# Editing a minibinder against PqiC

The target is the membrane integrity-associated transporter subunit PqiC, from an Alphaproteobacteria bacterium.

Target sequence: MALVVALSACAGPPPREYVLRTTATVDPSATLGAASPVVQVERVVLPDYLDTRDIVTRRDREVVTSETGRWAERLSLGATRLLAASLAAHLNGVAVTSTQPIDPPVMRVAVDVLRFDVVHDGPVVLTARWTITDGTGQKSLATAQATLQESVAGTRDDAVVAAMSLALEKLANRISAGIEPNLARRN

Starting binder: SSDLKEMIKAMSPDDAFSFIVTEMDLSFSTEAAIWKALQAGDYDKLLEIIKKQPDFEEFKKKLKEKASQ

Computed backbone of the complex, before any changes:
């Protein structure tokens, strides 16, 4: 009786589930139609240990997962959707999709994340390399790399999620700066 | 050494952190210590940490090269 009861007492509440969110909003008066150019964000490539539903923190060689929170979906998919949403907010009159469009896009964005670490007692560090290509993906229009960071305001999962979301918004801002000149050149 | 401090101060704290973690091979605990030193504006502590790293001499060359541009 007592031993069986003690073993079951270790069960905690289920983890909370989180999504990556952008604070950027698309102007509701902006009209997108069939003539609007389409930019596709390809699925973000992450290191394997990050492409899970676990919220991960790093302590040197250790990978530590949160016991209280998880992503609602794989981090690669969530990052892709956030980048697409944030780019859409930056690029007026441009449809941005995280999935393959029926008609070919005018540009593709390929993002390779080299690190996306929540450093214990430190910031979120995001290092990414990206390539902007034409709609076929065969001509490189721009290639760039950046290391970005965000402070984590506290120790809870929601503070980590907010910092990771802001780091991805910074990345989207860098990517949009590479897209805008190439859109103007098409016209 | 005083030259190194001034070269780092010429960058914003965010740019300095980005440069340091890109150009050096650091443990995460060392990255956190560097982050805290930069946020506090404690460049003496920052240099103390950086000078202990095995790749300090290579970092010093990269910093001087960046500052000359």

All structures and binding effects here are computed rather than measured, so they may be mistaken.

## 1. What does D14->T/T22->K do?

Both edits sit in the binder's helix 2, where D14 makes a backbone hydrogen bond to target Q149 and T22 hydrogen-bonds to target T147. The pair is predicted to diminish binding sharply. No reliable bound structure emerges to show which edit is responsible, and the starting design remains the baseline.

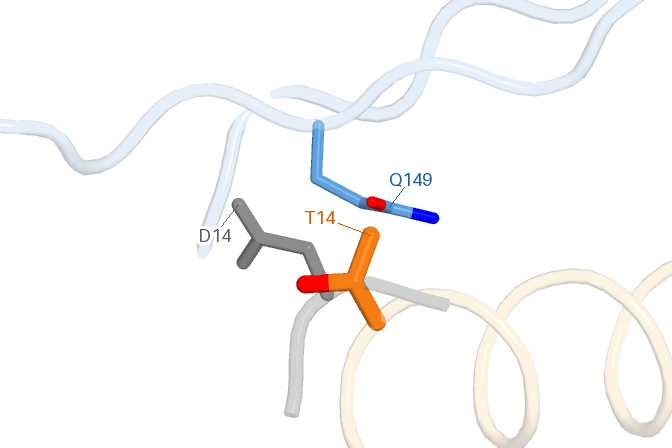
D14->T beside target Q149, with the old side chain gray, the new one orange and the target's residues blue. The close-ups each come from a single predicted structure, whose polar contacts are dashed; some don't hold up in repeat predictions, and the text doesn't count them.

## 2. How does F28->L/S29->I fare?

In helix 3, binder F28 rests against target R58, D60, R115 and D117, and both F28 and S29 make backbone hydrogen bonds to D60. Predicted binding is about the same, so the baseline stays. The leucine contacts target R58, D60 and V119, while the isoleucine leans on D60. This packing may offset the loss of both backbone bonds.

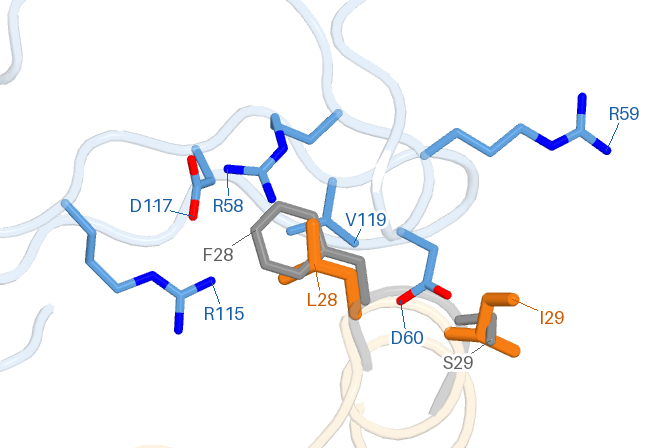
F28->L/S29->I among target R58, D60, R115, D117 and V119.

## 3. What happens with T22->D?

The binder threonine that hydrogen-bonds to target T147 becomes a negatively charged aspartate. This single edit is predicted to boost binding and enters the baseline. D22 keeps the bond, perhaps as a better acceptor than the hydroxyl it replaces. Further along the helix, binder D14 gains packing and another hydrogen bond with target Q149, suggesting that helix 2 settles more snugly.

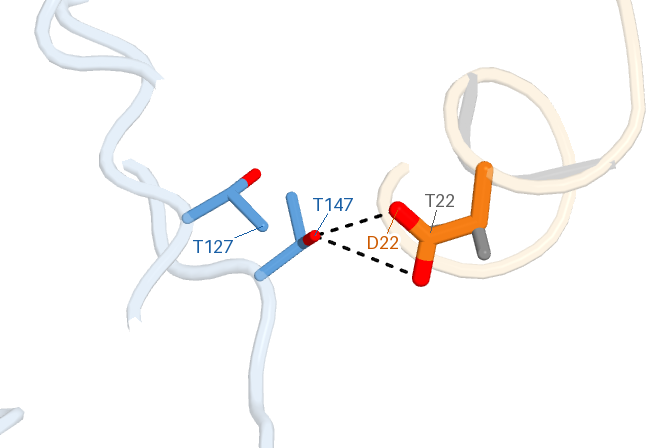
T22->D near target T127 and T147.

## 4. What comes of D22->L/S29->G?

These edits replace the binder's hydrogen-bonding partners for target T147 and D60, respectively. The design is predicted to diminish binding greatly and is set aside. L22 only grazes target Q145 and T147, G29 hardly reaches D60, and binder D14 loses a hydrogen bond to target Q149. Leucine's side chain cannot hydrogen-bond and glycine can loosen a helix, so either could contribute.

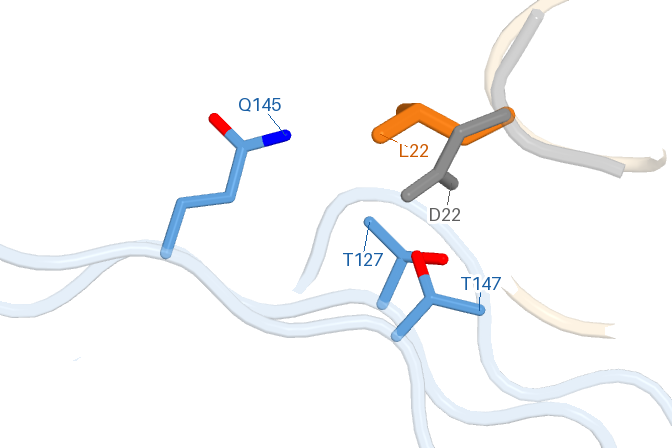
D22->L near target T127, Q145 and T147.

## 5. How does F17->V/S29->Y affect binding?

Binder F17 lays its ring from helix 2 across target P123, V125 and Q149, while binder S29 has its backbone bond to target D60. Together, the edits are predicted to diminish binding steeply, and neither is kept. The binder's placement is too uncertain to read contacts. Valine may be too short to cover the largely nonpolar patch, or tyrosine too bulky beside D60.

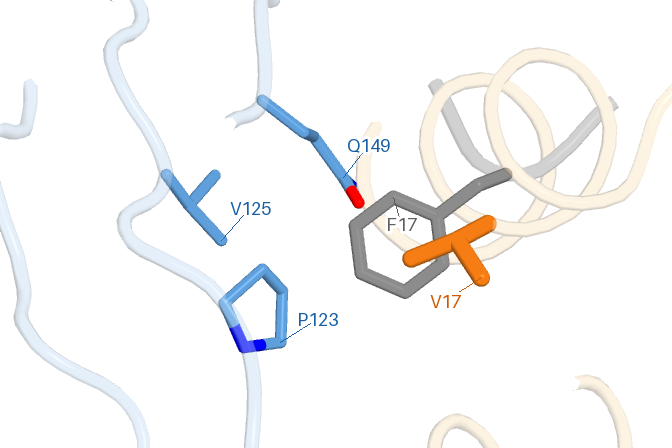
F17->V with target P123, V125 and Q149.

## 6. What about D14->N/S18->I?

In the baseline, binder D14 hydrogen-bonds to target Q149 and forms a salt bridge with target K170. Binder S18 bonds to Q149 and the backbone of target T147. Replacing both is predicted to diminish binding by a wide margin, leaving the baseline unchanged.

N14 merely rests against Q149, and I18 against target T147, L148 and Q149. Binder F17 and W35 also lose some packing. Trading polar bonds for bulk along this strand probably unsettles the wider interface.

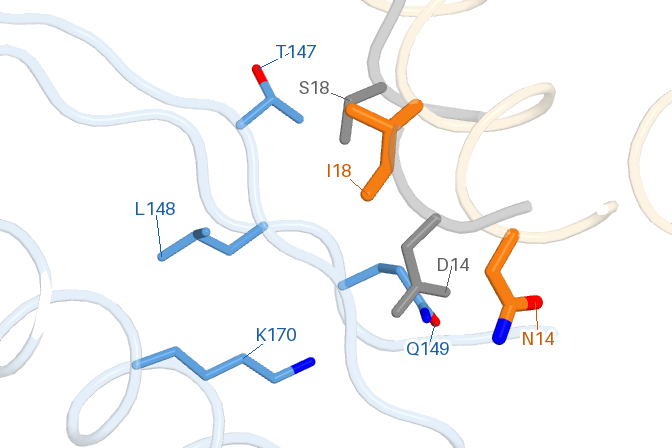
D14->N/S18->I alongside target T147, L148, Q149 and K170.

## 7. What does F28->Y/I34->V change?

Binder F28 now lies against target R58, D60, D117 and V119, whereas I34, also in helix 3, has no consistent target contact. The pair is predicted to boost binding, and both edits carry forward.

Y28 keeps an aromatic ring in place and adds hydrogen bonds to R58 and D117, while binder S29 gains another to D60. Tyrosine's hydroxyl plausibly suits these charged surroundings. V34 makes no lasting contact either, but its contribution cannot be separated out.

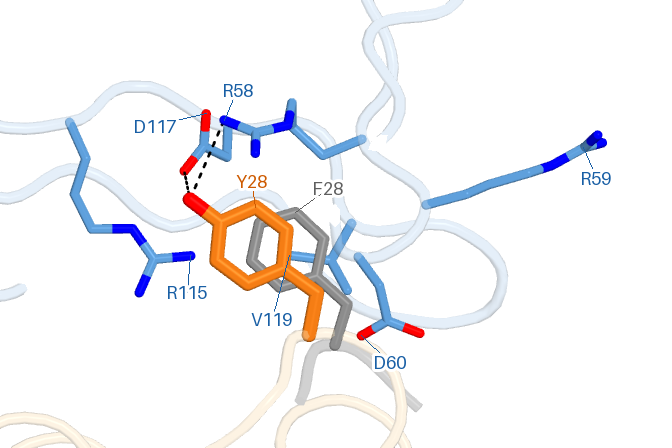
F28->Y among target R58, D60, R115, D117 and V119.

## 8. Where does S29->F/A32->R lead?

Binder S29 hydrogen-bonds to target D60. A helical turn away, A32 skims the target from V119 to G122. Enlarging both is predicted to diminish binding severely, so the baseline holds. There is no dependable model of the complex, but large side chains may crowd places where small ones fit, and phenylalanine lacks serine's hydroxyl.

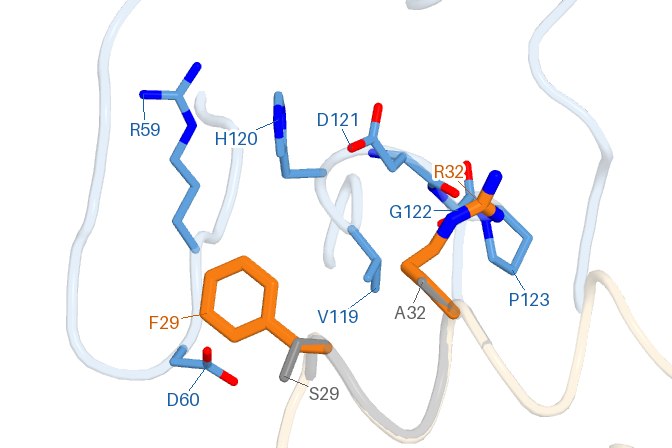
S29->F/A32->R laid onto the earlier design's pose, near target D60, V119, H120, D121 and G122.

## 9. How does F17->L/V21->T turn out?

Binder F17 covers target P123, V125 and Q149, and its helix 2 neighbor V21 brushes target R115 and T147. This design is predicted to diminish binding sharply and is dropped. No trustworthy contacts are available to explain why. Both designs that replace F17 fare poorly, which suggests the ring matters, although each carries a second edit.

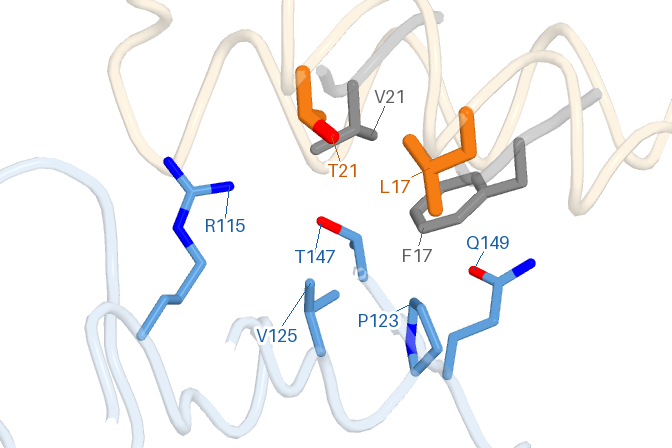
F17->L/V21->T with target R115, P123, V125, T147 and Q149.

## 10. What follows from Y28->A/E31->D?

Binder Y28 hydrogen-bonds to target R58 and D117, and E31, in the same helix, forms a salt bridge with target R115. Shortening both is predicted to diminish binding greatly, and the baseline stands. The binder cannot be placed with confidence. Losing the ring and its hydroxyl is a plausible cause, though aspartate's shorter reach could also matter.

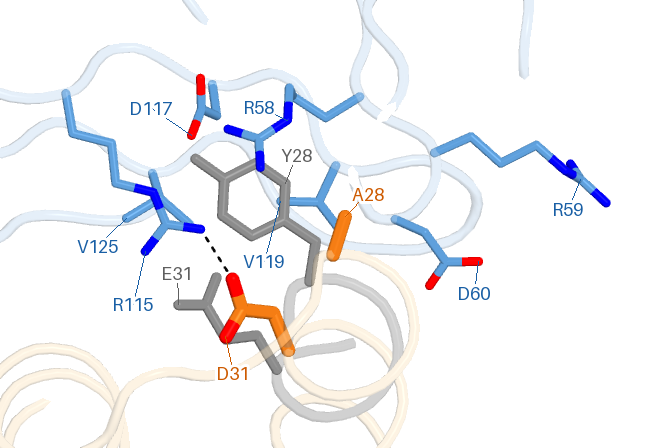
Y28->A/E31->D near target R58, D60, R115, D117 and V119.

## 11. What is the effect of D14->Q/Y28->H?

These edits alter the binder's hydrogen-bonding contacts with target Q149, through D14, and with target R58 and D117, through Y28. They are predicted to diminish binding steeply and are not kept.

Q14 retains only the backbone bond, and binder S18 loses its packing against target T147. H28 still bonds to D117 and now to the backbone of R58. The smaller ring or a looser helix 2 may be costly, but the contacts do not fully explain so large a drop.

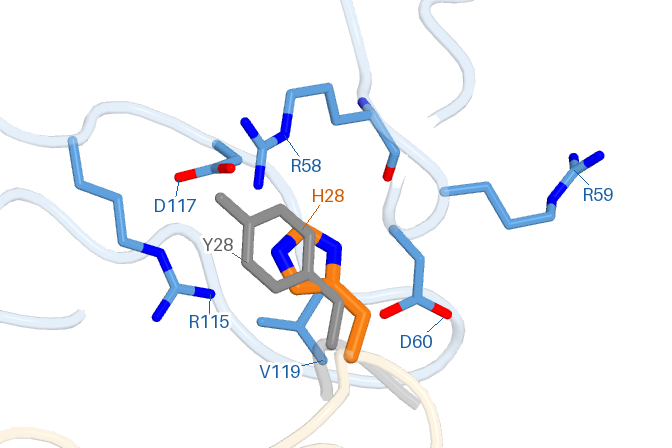
Y28->H among target R58, D60, R115, D117 and V119.

## 12. What happens with T30->A/E31->I?

In helix 3, binder T30 has no stable target contact, while E31 pairs with the charge of target R115. The design is predicted to boost binding and becomes the baseline.

The salt bridge is gone, but I31 settles against target V119, which binder Y28 now contacts too. A30 has no regular partner. A nonpolar cluster around V119 may be worth more than the charge pair, and alanine may stabilize the helix, so neither edit alone gets the credit.

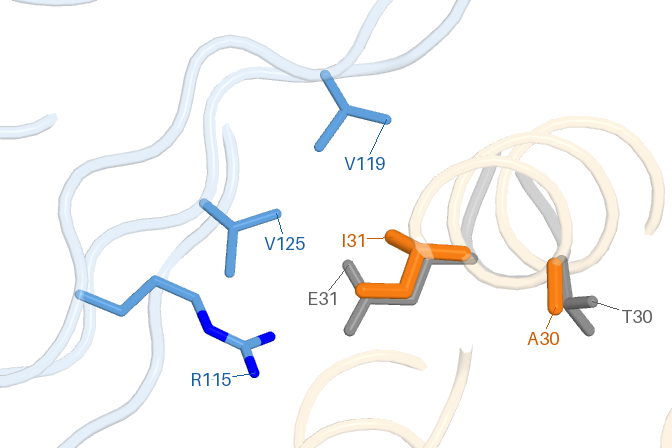
T30->A/E31->I near target R115, V119 and V125.

## 13. What does D14->E do?

Binder D14, hydrogen-bonded to target Q149, grows by one carbon and keeps its charge. Predicted binding is essentially unchanged, and the baseline retains aspartate. E14 makes only glancing contact with Q149, so that bond appears dispensable here. Charge might matter more, but every uncharged replacement came with another edit.

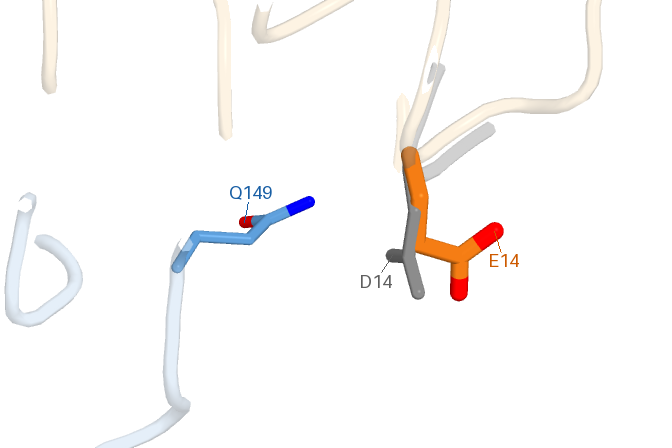
D14->E beside target Q149.

## 14. How does D22->V/W35->F fare?

Binder D22 hydrogen-bonds to target T147. From helix 3, W35 lies over target G122, P123 and S151 and hydrogen-bonds to Q149. The pair is predicted to diminish binding and is left behind.

V22 touches T147 and F35 preserves the ring's packing, but neither side chain can form the old hydrogen bond. That loss seems to outweigh new bonds from binder D14 and S18 to target Q149, and from binder Q39 to target S151.

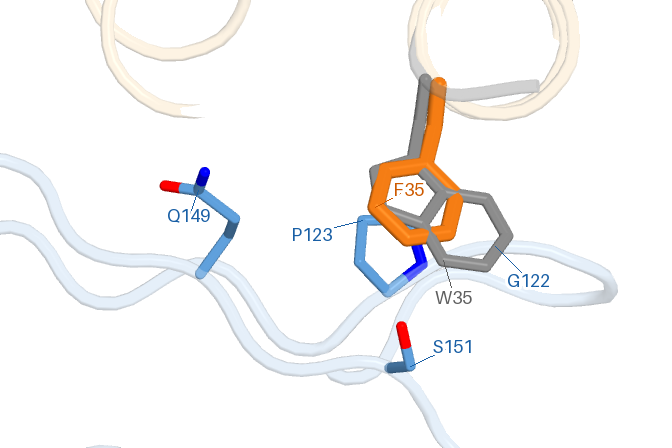
W35->F with target G122, P123, Q149 and S151.

## 15. What comes of V21->L/Y28->W?

Binder V21 lightly touches target R115, V125 and T147, while Y28 bonds to target R58 and D117 and nestles against D60 and V119. The larger replacements are predicted to diminish binding severely, so the baseline stays. No reliable arrangement of the complex is found. Tryptophan lacks tyrosine's hydroxyl, and either new side chain may be too big for its space.

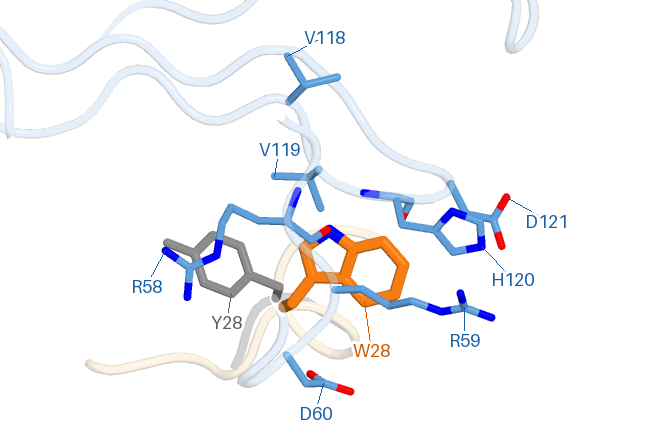
Y28->W laid onto the earlier design's pose, near target R58, D60, V119 and D121.

## What does PqiC want from a binder?

The best overall is design 12, carrying T22->D/F28->Y/T30->A/E31->I/I34->V. Together, these edits are predicted to boost binding greatly over the start, with a confidently modelled interface.

Final binder: SSDLKEMIKAMSPDDAFSFIVDEMDLSYSAIAAVWKALQAGDYDKLLEIIKKQPDFEEFKKKLKEKASQ

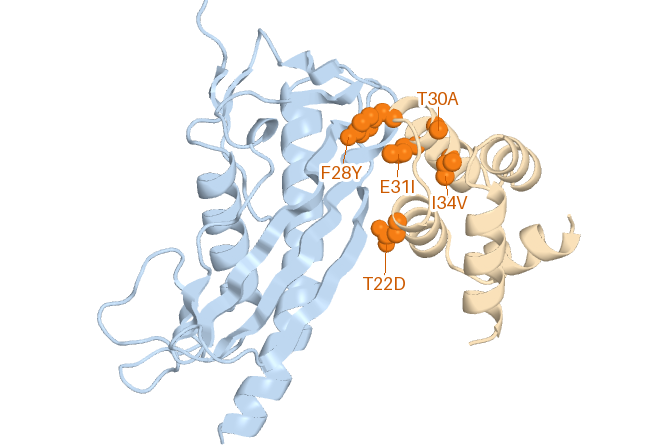
The final complex, with the target pale blue, the binder pale orange and side chains that differ from the start as orange spheres.

On binder helix 2, the predictions favor short polar side chains along the target strand: D22 and S18 hydrogen-bonding to target T147, and an acidic residue at 14, either aspartate or glutamate, near target Q149. Binder F17 supplies a ring over target P123 and V125.

On helix 3, they favor tyrosine at 28 to bond with target R58 and D117, serine at 29 beside target D60, and nonpolar isoleucine at 31 against target V119. Binder W35 combines packing over target G122, P123 and S151 with a bond to Q149, and binder K36 rests on target D121.

The predictions disfavor designs that shrink binder F17, strip hydrogen-bonding groups from 18, 22 or 35, or swap Y28 for alanine, histidine or tryptophan. The same goes for glycine or aromatic rings at 29 and arginine at 32. These warnings all come from paired edits, so they are firmer for the combinations than for any single position.